A tryptophan on a loop of the target, a bacterial YdhG-like domain-containing protein, is the landmark of this binding site. The site also includes several tyrosines and methionines, along with a loop bearing an arginine. The binder is a 126-residue nanobody, numbered sequentially along its chain, as is the target. All structures and binding effects here are computed predictions, not experimental findings.

Target sequence: MAKSTAETVEEYIQELPEFRRETIEKIRELILNNLPDGYEETMNWGMISYEIPLETYPDTYNNQPLNYLGLAAQKKHNALYLMSVYQDEELQDWLEEQFEEANKPMDMGRSCLRFQNINDLPLDAIATIIAKHTPEDFIAAYEETRK

Starting binder: QVQLQESGGGLVAAGGSLRLSCAASGNIDSINIMGWYRQAPGKERELVASITSNGITNYADSVKGRFTISRDNAKNTVYLAMASLKPEDTAVYYCAAGELDPIFNFVPKTEDFDYWGQGTQVTVSS

The predicted pose of the binder on its target:
């Protein structure tokens, strides 16, 4: 459903309806302002993806770049994919508390945080998650799950 | 509300081949990974193979080169072609399905599968 054929992030954003574009651009800015050095922004999986390139870390079980974050405009919502939360129950619990403290309902599956507009998200908490793992930290966590 | 139905198990001589099928039905729109697990008596359930809706496969080392997982998206069915079977492949084989998004690079864990079949017995005689 949210699969785009765009080859650049700029193309992807230009494909969006004008109203969706503003929200996606604001979240992209939040990501870029907080993302640790060493991740690469690209189009993958039909969405904006923040990855460790295979040139840097090739030893993934599915031969795809290790994905840290994803950002997509989907049919009925926007989605922010937070891979660090997937493997960390304490971080997931913390994020739930941040939504509750901000009086905002949390709509999240396993790692896909769904939202309609910027005001649905506690942005300071999201920034904290974005900044949490350097590529080296994320690789270590990944390797621990492979044991 | 997803149902998984395995078929194709049975008794086979060592060196033989067998093909398992698992059909998914019900509320399957969000299912994007399916796989096969097996459990021998007295052992833990272990992943045999998995496949995502876009075709990314994963195999346990013990079956690489002998087993092939495939899927028919139109029928929501996965297959496990088992060749060069050994007595240690004897186990109950379970079909499993989950909602893990293909963007995840993490090797699927048992807890990533939300739905399970009843199992089908494979017995490999020496």
């Amino acid at each position: 459903m949210a699969k785009s054929t765009a080859e650049t992030v700029e193309e992807y954003i230009q494909e969006l309806p004008e109203f969706r574009r503003e929200t996606i651009e604001k979240i992209r800015e939040l990501i870029l302002n907080n993302l640790p050095d060493g991740y690469e922004e690209t189009m993958n999986w039909g969405m904006i993806s923040y990855e460790i390139p295979l040139e840097t870390y090739p030893d993934t079980y599915n031969n795809q770049p290790l994905n840290y974050l994803g950002l997509a405009a989907q049919k009925k919502h926007n989605a922010l994919y937070l891979m660090s939360v997937y493997q960390d129950e304490e971080l997931q619990d913390w994020l739930e508390e941040q939504f509750e403290e901000a009086n905002k309902p949390m709509d999240m599956g396993r790692s896909c945080l769904r939202f309609q507009n910027i005001n649905d998200l506690p942005l300071d908490a999201i920034a904290t998650i974005i900044a949490k793992h350097t590529p080296e930290d994320f690789i270590a966590a990944y390797e621990e799950t492979r044991k | 509300q997803v149902q998984l139905q395995e078929s194709g198990g049975g008794l086979v001589a060592a060196g033989g081949s067998l093909r398992l099928s698992c059909a998914a039905s019900g509320n399957i729109d969000s299912i994007n990974i399916m796989g096969w697990y097996r459990q021998a008596p007295g052992k833990e359930r272990e992943l045999v193979a998995s496949i995502t809706s876009n075709g990314i496969t994963n195999y346990a080392d013990s079956v690489k080169g002998r087993f092939t997982i495939s899927r028919d998206n139109a029928k929501n069915t996965v297959y496990l072609a088992m060749a060069s079977l050994k007595p240690e492949d004897t186990a109950v084989y379970y079909c499993a399905a989950g909602e893990l998004d293909p963007i995840f690079n993490f090797v699927p864990k048992t807890e990533d599968f939300d739905y399970w079949g009843q199992g089908t017995q494979v017995t490999v005689s020496s």

At the start, the binder's CDR3 makes most of the contacts. Its residues 102 to 106 lie against target residues including Trp45, Tyr81, Met83 and Tyr86, while its Asp112 and Asp114 pair with target Arg110. CDR2 reaches target Trp45 and Tyr61. Each variant carries replacements in the binder and is compared with the baseline, the best design up to that point.

Pro102 to Leu, in CDR3, is computed to give tighter binding. The proline rests against target Trp45. The leucine keeps that contact and adds a backbone hydrogen bond to target Ser111. The pose shifts, so that binder Asp101 gains target Cys112 and a salt bridge to target Arg114, while binder Ile103 leaves target Trp45, Met47 and Asn67. Removing the rigid proline may help the loop settle differently. This variant becomes the baseline.

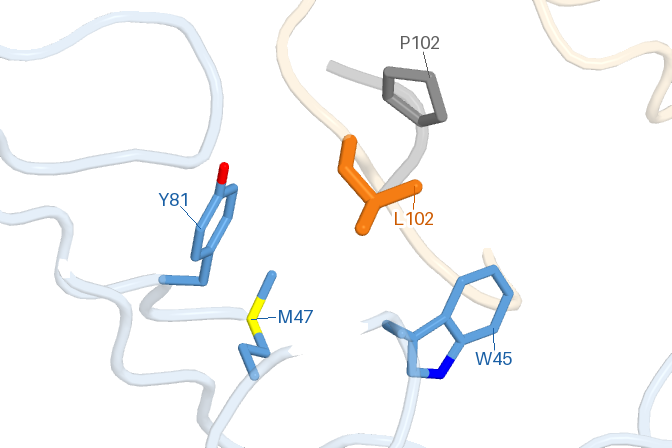
Pro102 to Leu near target Trp45, Met47 and Tyr81, with the old binder laid onto the new pose, the old side chain gray, the new one orange and target residues blue. Each close-up shows one of several predicted models, with close polar atoms joined by dashes; the text goes by what most predictions agree on, which may be fewer bonds.

Ile56 to Val, in CDR2, is predicted to be affinity-neutral. The isoleucine leans on target Trp45, whereas the shorter valine only grazes Trp45, Tyr61 and Asn62. That contact seems to contribute little, and the baseline stays.

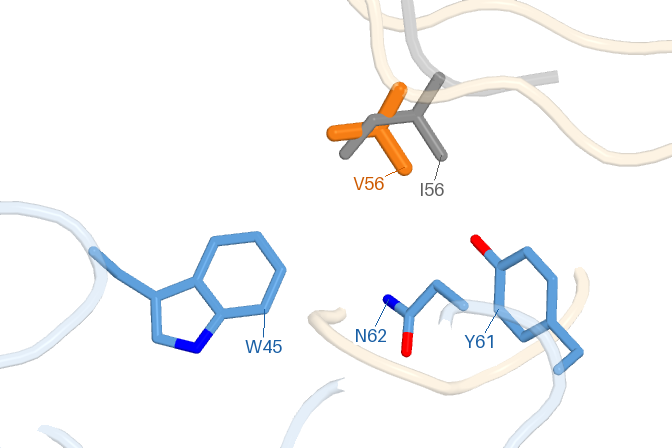
Ile56 to Val, with target Trp45, Tyr61 and Asn62.

Leu100 to Gly with Leu102 to Pro leaves the modelled binder no more or less sticky. Glycine gives up the leucine's contact with target Arg110, though neighbouring binder Glu99 gains a backbone hydrogen bond to it. The restored proline sits against target Tyr81 instead of Trp45 and keeps the backbone bond to Ser111. That bond therefore does not require leucine, which suggests that the loop's placement matters as well as its side chains. Neither replacement is kept.

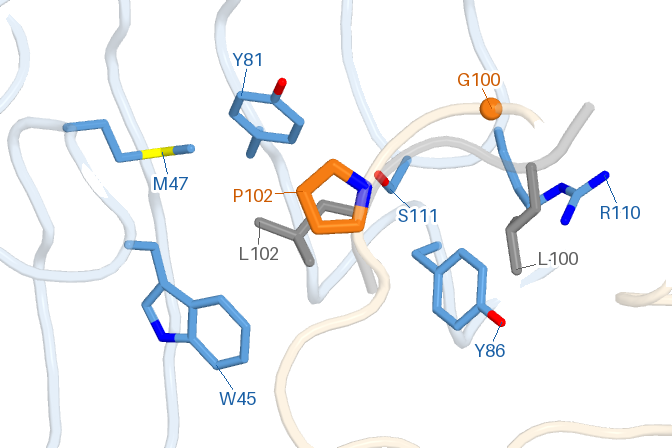
Leu100 to Gly and Leu102 to Pro, with target Trp45, Tyr81, Arg110 and Ser111 among the residues drawn.

The Thr57 to Asp variant is expected to bind as well as the baseline. Both side chains only brush target Tyr61, so the new charge in CDR2 probably has little to act on. Thr57 stays.

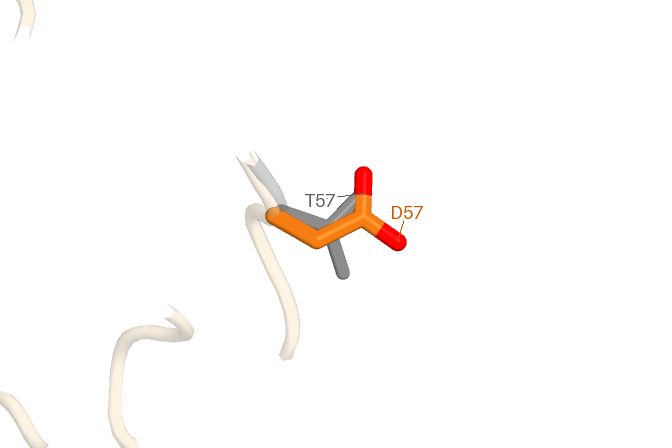
Thr57 to Asp, with no target residue close enough to be drawn.

With Asp112 to Glu, predicted recognition of the target is intact. Both acids hydrogen-bond to target Tyr86. The longer glutamate still touches target Arg110 but lacks the aspartate's salt bridge, and binder Asn105 loses its hydrogen bond to target Asn62. These bonds appear dispensable in this setting. The baseline is unchanged.

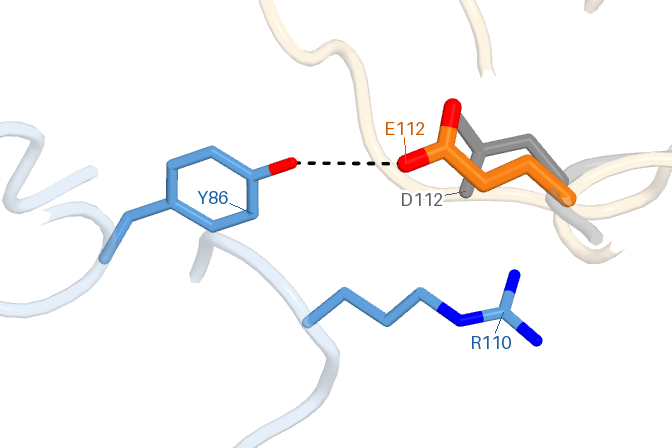
Asp112 to Glu beside target Tyr86 and Arg110, with the old binder laid onto the new pose.

The binder bearing Glu111 to Asp performs like the baseline in the predictions. Either residue bonds to target Arg110 through its backbone and holds a negative charge near target Glu89. Shortening the side chain alters neither feature, and Glu111 stays.

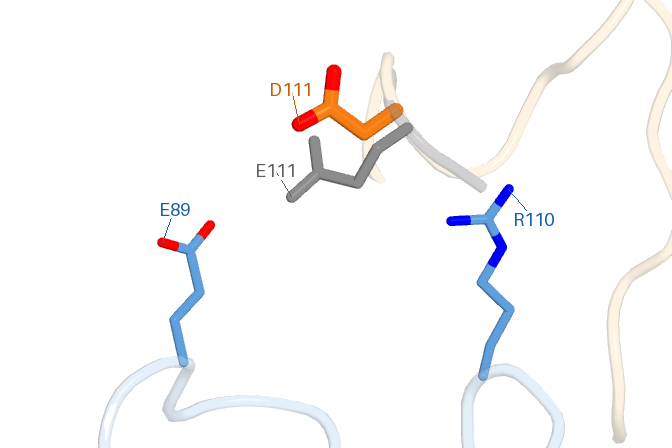
Glu111 to Asp, with target Glu89 and Arg110.

For Ile103 to Glu, computed binding is far weaker. The isoleucine nestles against target Met83 and Tyr86, while the glutamate variant cannot be placed reliably on the target. A likely reason is the cost of stripping water from a charged group to seat it on this nonpolar patch. Ile103 is retained.

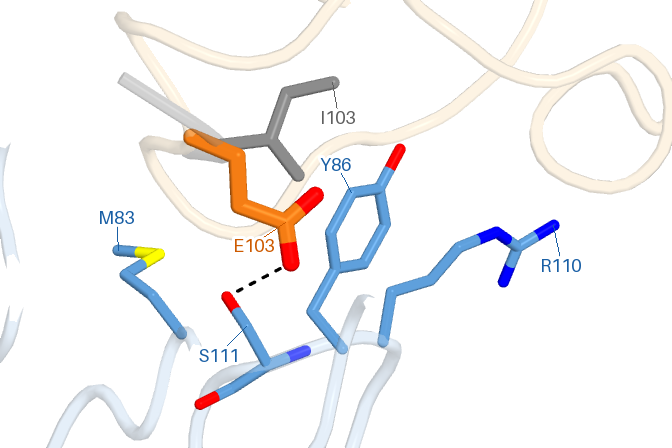
Ile103 to Glu, with target Met83, Tyr86, Arg110 and Ser111.

Ser53 to Thr with Ile56 to Leu, both in CDR2, is predicted to enhance affinity. Position 53 has no lasting contact with the target before or after, and the leucine lets go of target Trp45. Elsewhere, binder Asp101 gains target Gly109 and binder Asn58 loses target Tyr61. The contacts do not explain the improvement, and neither replacement can be credited alone. Both enter the baseline.

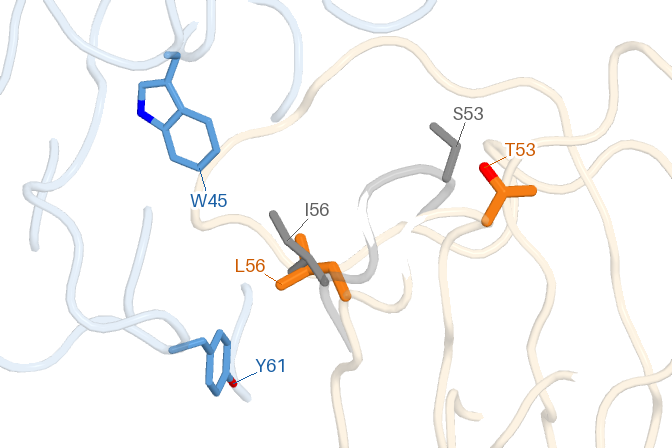
Ser53 to Thr and Ile56 to Leu, with target Trp45 and Tyr61.

Asp101 to Glu, Leu102 to Pro and Ile103 to Gly together make the modelled binder less sticky. The aspartate hydrogen-bonds to the backbone of target Arg110, Ser111 and Cys112 and pairs with target Arg114. The glutamate bonds only to Ser111 and lies against target Tyr81. Proline keeps Tyr81 but loses Trp45 and the backbone bond to Ser111, and glycine trades the Met83 and Tyr86 contacts for a backbone bond to target Asn67. Lost polar anchoring and lost nonpolar contact could both contribute. The baseline stands.

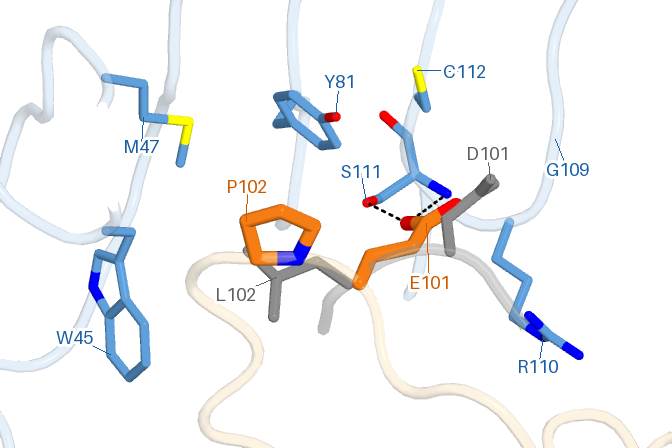
Asp101 to Glu and Leu102 to Pro, with target Trp45, Tyr81 and the stretch from Gly109 to Cys112 among the residues drawn.

The variant with Asn105 to Ser and Pro108 to Ile should, by the predictions, bind far less tightly than the baseline. The asparagine hydrogen-bonds to target Asn62 and the backbone of target Gln64, Pro65 and Asn67, whereas the proline only skims target Tyr86. The variant has no dependable pose. Serine is probably too short to reproduce the amide's network, but losing the proline may also disturb the loop's shape. Neither replacement is kept.

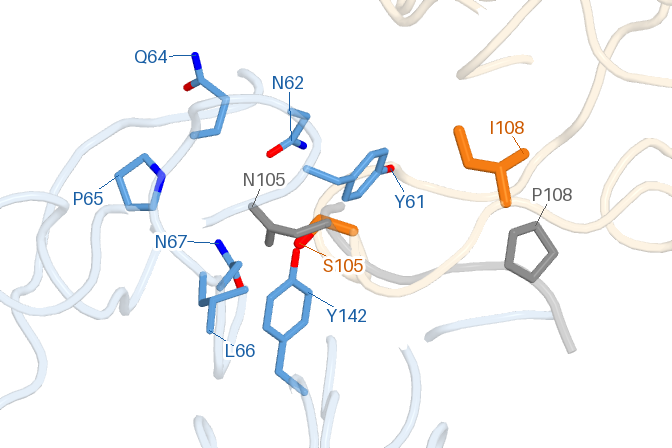
Asn105 to Ser and Pro108 to Ile, with target Tyr61, Asn62, Gln64 to Asn67, and Tyr142.

With Ile103 to Phe and Phe106 to Ile, predicted recognition is far poorer. In the baseline, both positions touch target Met83 and Tyr86, and Phe106 extends to target Gln87, Phe138, Tyr142 and Thr145. No trustworthy complex emerges for the variant. Since both positions remain hydrophobic, shape is the likely problem: a ring may crowd position 103, or a side chain branched next to the backbone may fit poorly at 106. The baseline is retained.

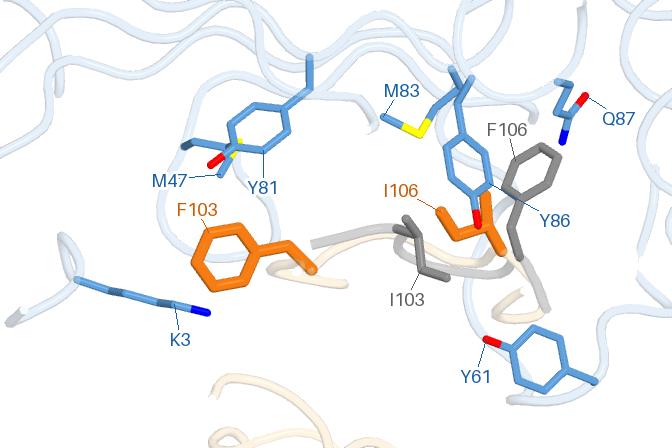
Ile103 to Phe and Phe106 to Ile, with target Tyr81, Met83, Tyr86 and Gln87 among the residues drawn.

The binder bearing Phe104 to Leu is predicted to match the baseline. The ring contacts target Trp45, Met47, Asn67, Tyr81 and Met83, and the smaller leucine keeps Trp45, Asn67 and Met83. The pose shifts and brings binder Asn54 and Leu100 against Trp45, which may offset the losses. Phe104 stays.

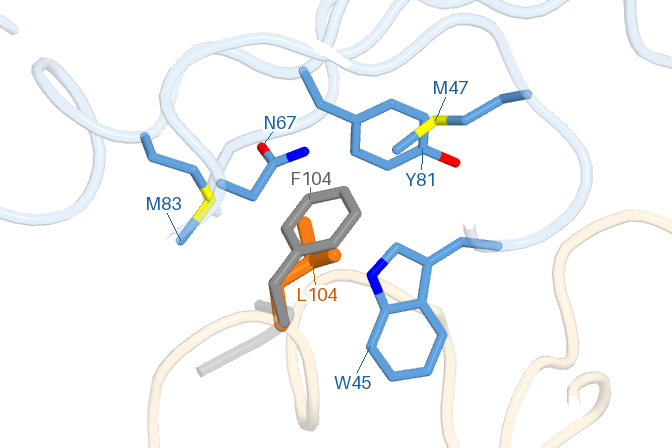
Phe104 to Leu, with target Trp45, Met47, Asn67, Tyr81 and Met83.

For Asn58 to Pro, Leu102 to Trp and Phe106 to Leu together, computed binding is far tighter. Proline rests against target Tyr61, which the asparagine only grazes, and such ring-on-ring contact is often favorable. Tryptophan preserves the contacts with target Trp45, Tyr81 and Ser111 while offering a broader surface. Leu106 keeps target Met83, Tyr86, Gln87 and Phe138 but gives up Tyr142 and Thr145. In addition, binder Leu56 meets Trp45, and binder Asp61, in the framework, forms a backbone hydrogen bond with target Arg146. The gain belongs to the set, and all three replacements join the baseline.

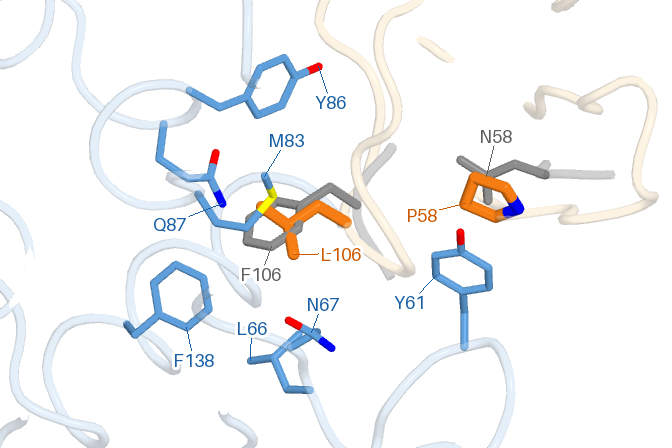
Asn58 to Pro and Phe106 to Leu, with target Tyr61, Met83, Tyr86, Gln87 and Phe138 among the residues drawn.

Pro58 to Ala is predicted to reduce affinity sharply. The proline lies against target Tyr61, and with alanine the binder has no reliable placement. This baseline seems to depend on the proline's contact, its backbone rigidity or both, although earlier baselines hold a pose with asparagine here. Pro58 stays.

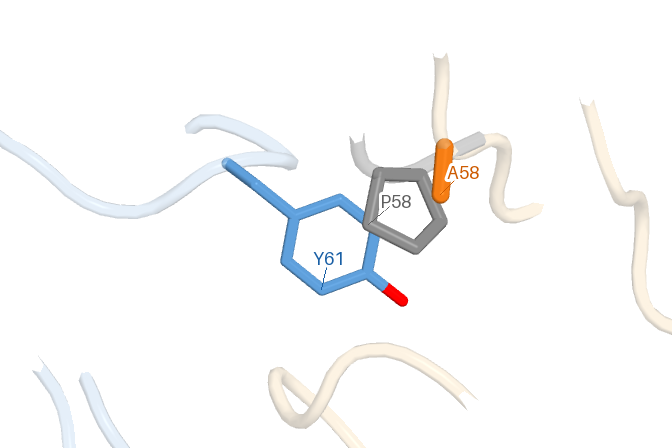
Pro58 to Ala, with target Tyr61.

Pro58 to Asn, Trp102 to Pro and Leu106 to Gly together make the modelled binder far less sticky. The pose shifts, and the asparagine leaves target Tyr61 and merely brushes Thr145. Pro102 has only a glancing contact with target Trp45, and Gly106 with target Gln87. The framework contact with target Arg146 also disappears. Thinning several nonpolar contacts at once plausibly explains the drop, and the variant is not kept.

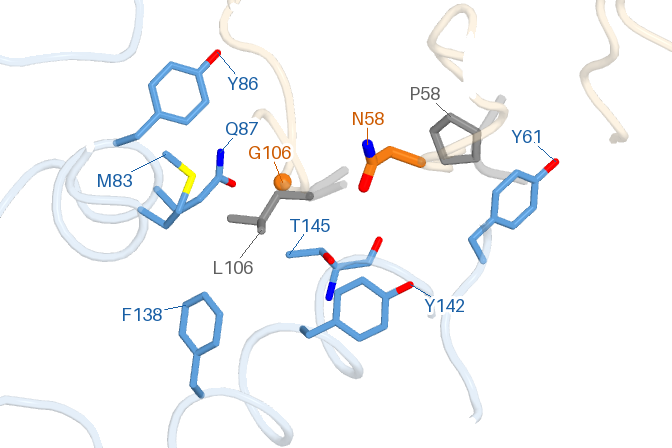
Pro58 to Asn and Leu106 to Gly, with target Tyr61, Met83, Tyr86, Gln87 and Phe138 among the residues drawn.

The best design overall carries Thr53, Leu56, Pro58, Trp102 and Leu106. It has a confidently modelled interface and is predicted to bind far better than the starting nanobody.

Final binder: QVQLQESGGGLVAAGGSLRLSCAASGNIDSINIMGWYRQAPGKERELVASITTNGLTPYADSVKGRFTISRDNAKNTVYLAMASLKPEDTAVYYCAAGELDWIFNLVPKTEDFDYWGQGTQVTVSS

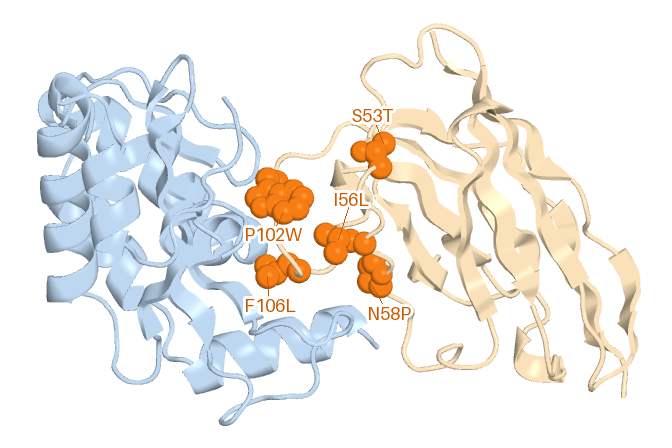
The whole final complex, with the target pale blue, the binder pale orange and the side chains that differ from the start as orange spheres.

The predictions favor a CDR3 that covers the target's aromatic and methionine side chains with well-fitting hydrophobic residues. That means a large side chain such as tryptophan at binder position 102 against target Trp45 and Tyr81, isoleucine at 103 against Tyr86, phenylalanine or leucine at 104, and leucine or phenylalanine at 106 toward Met83 and Phe138. They also favor proline at binder position 58 against target Tyr61. Binder Asp101 and Asn105 supply short polar groups that grip the target's backbone and look worth preserving, though neither is tested alone. Binder positions 56, 57, 111 and 112 tolerate the modest changes tried.

The clearest replacements to avoid are a negative charge at 103 and alanine in place of Pro58. Glycine at 103 or 106, phenylalanine at 103 with isoleucine at 106, and serine at 105 with isoleucine at 108 are also disfavored, on evidence from combined replacements only.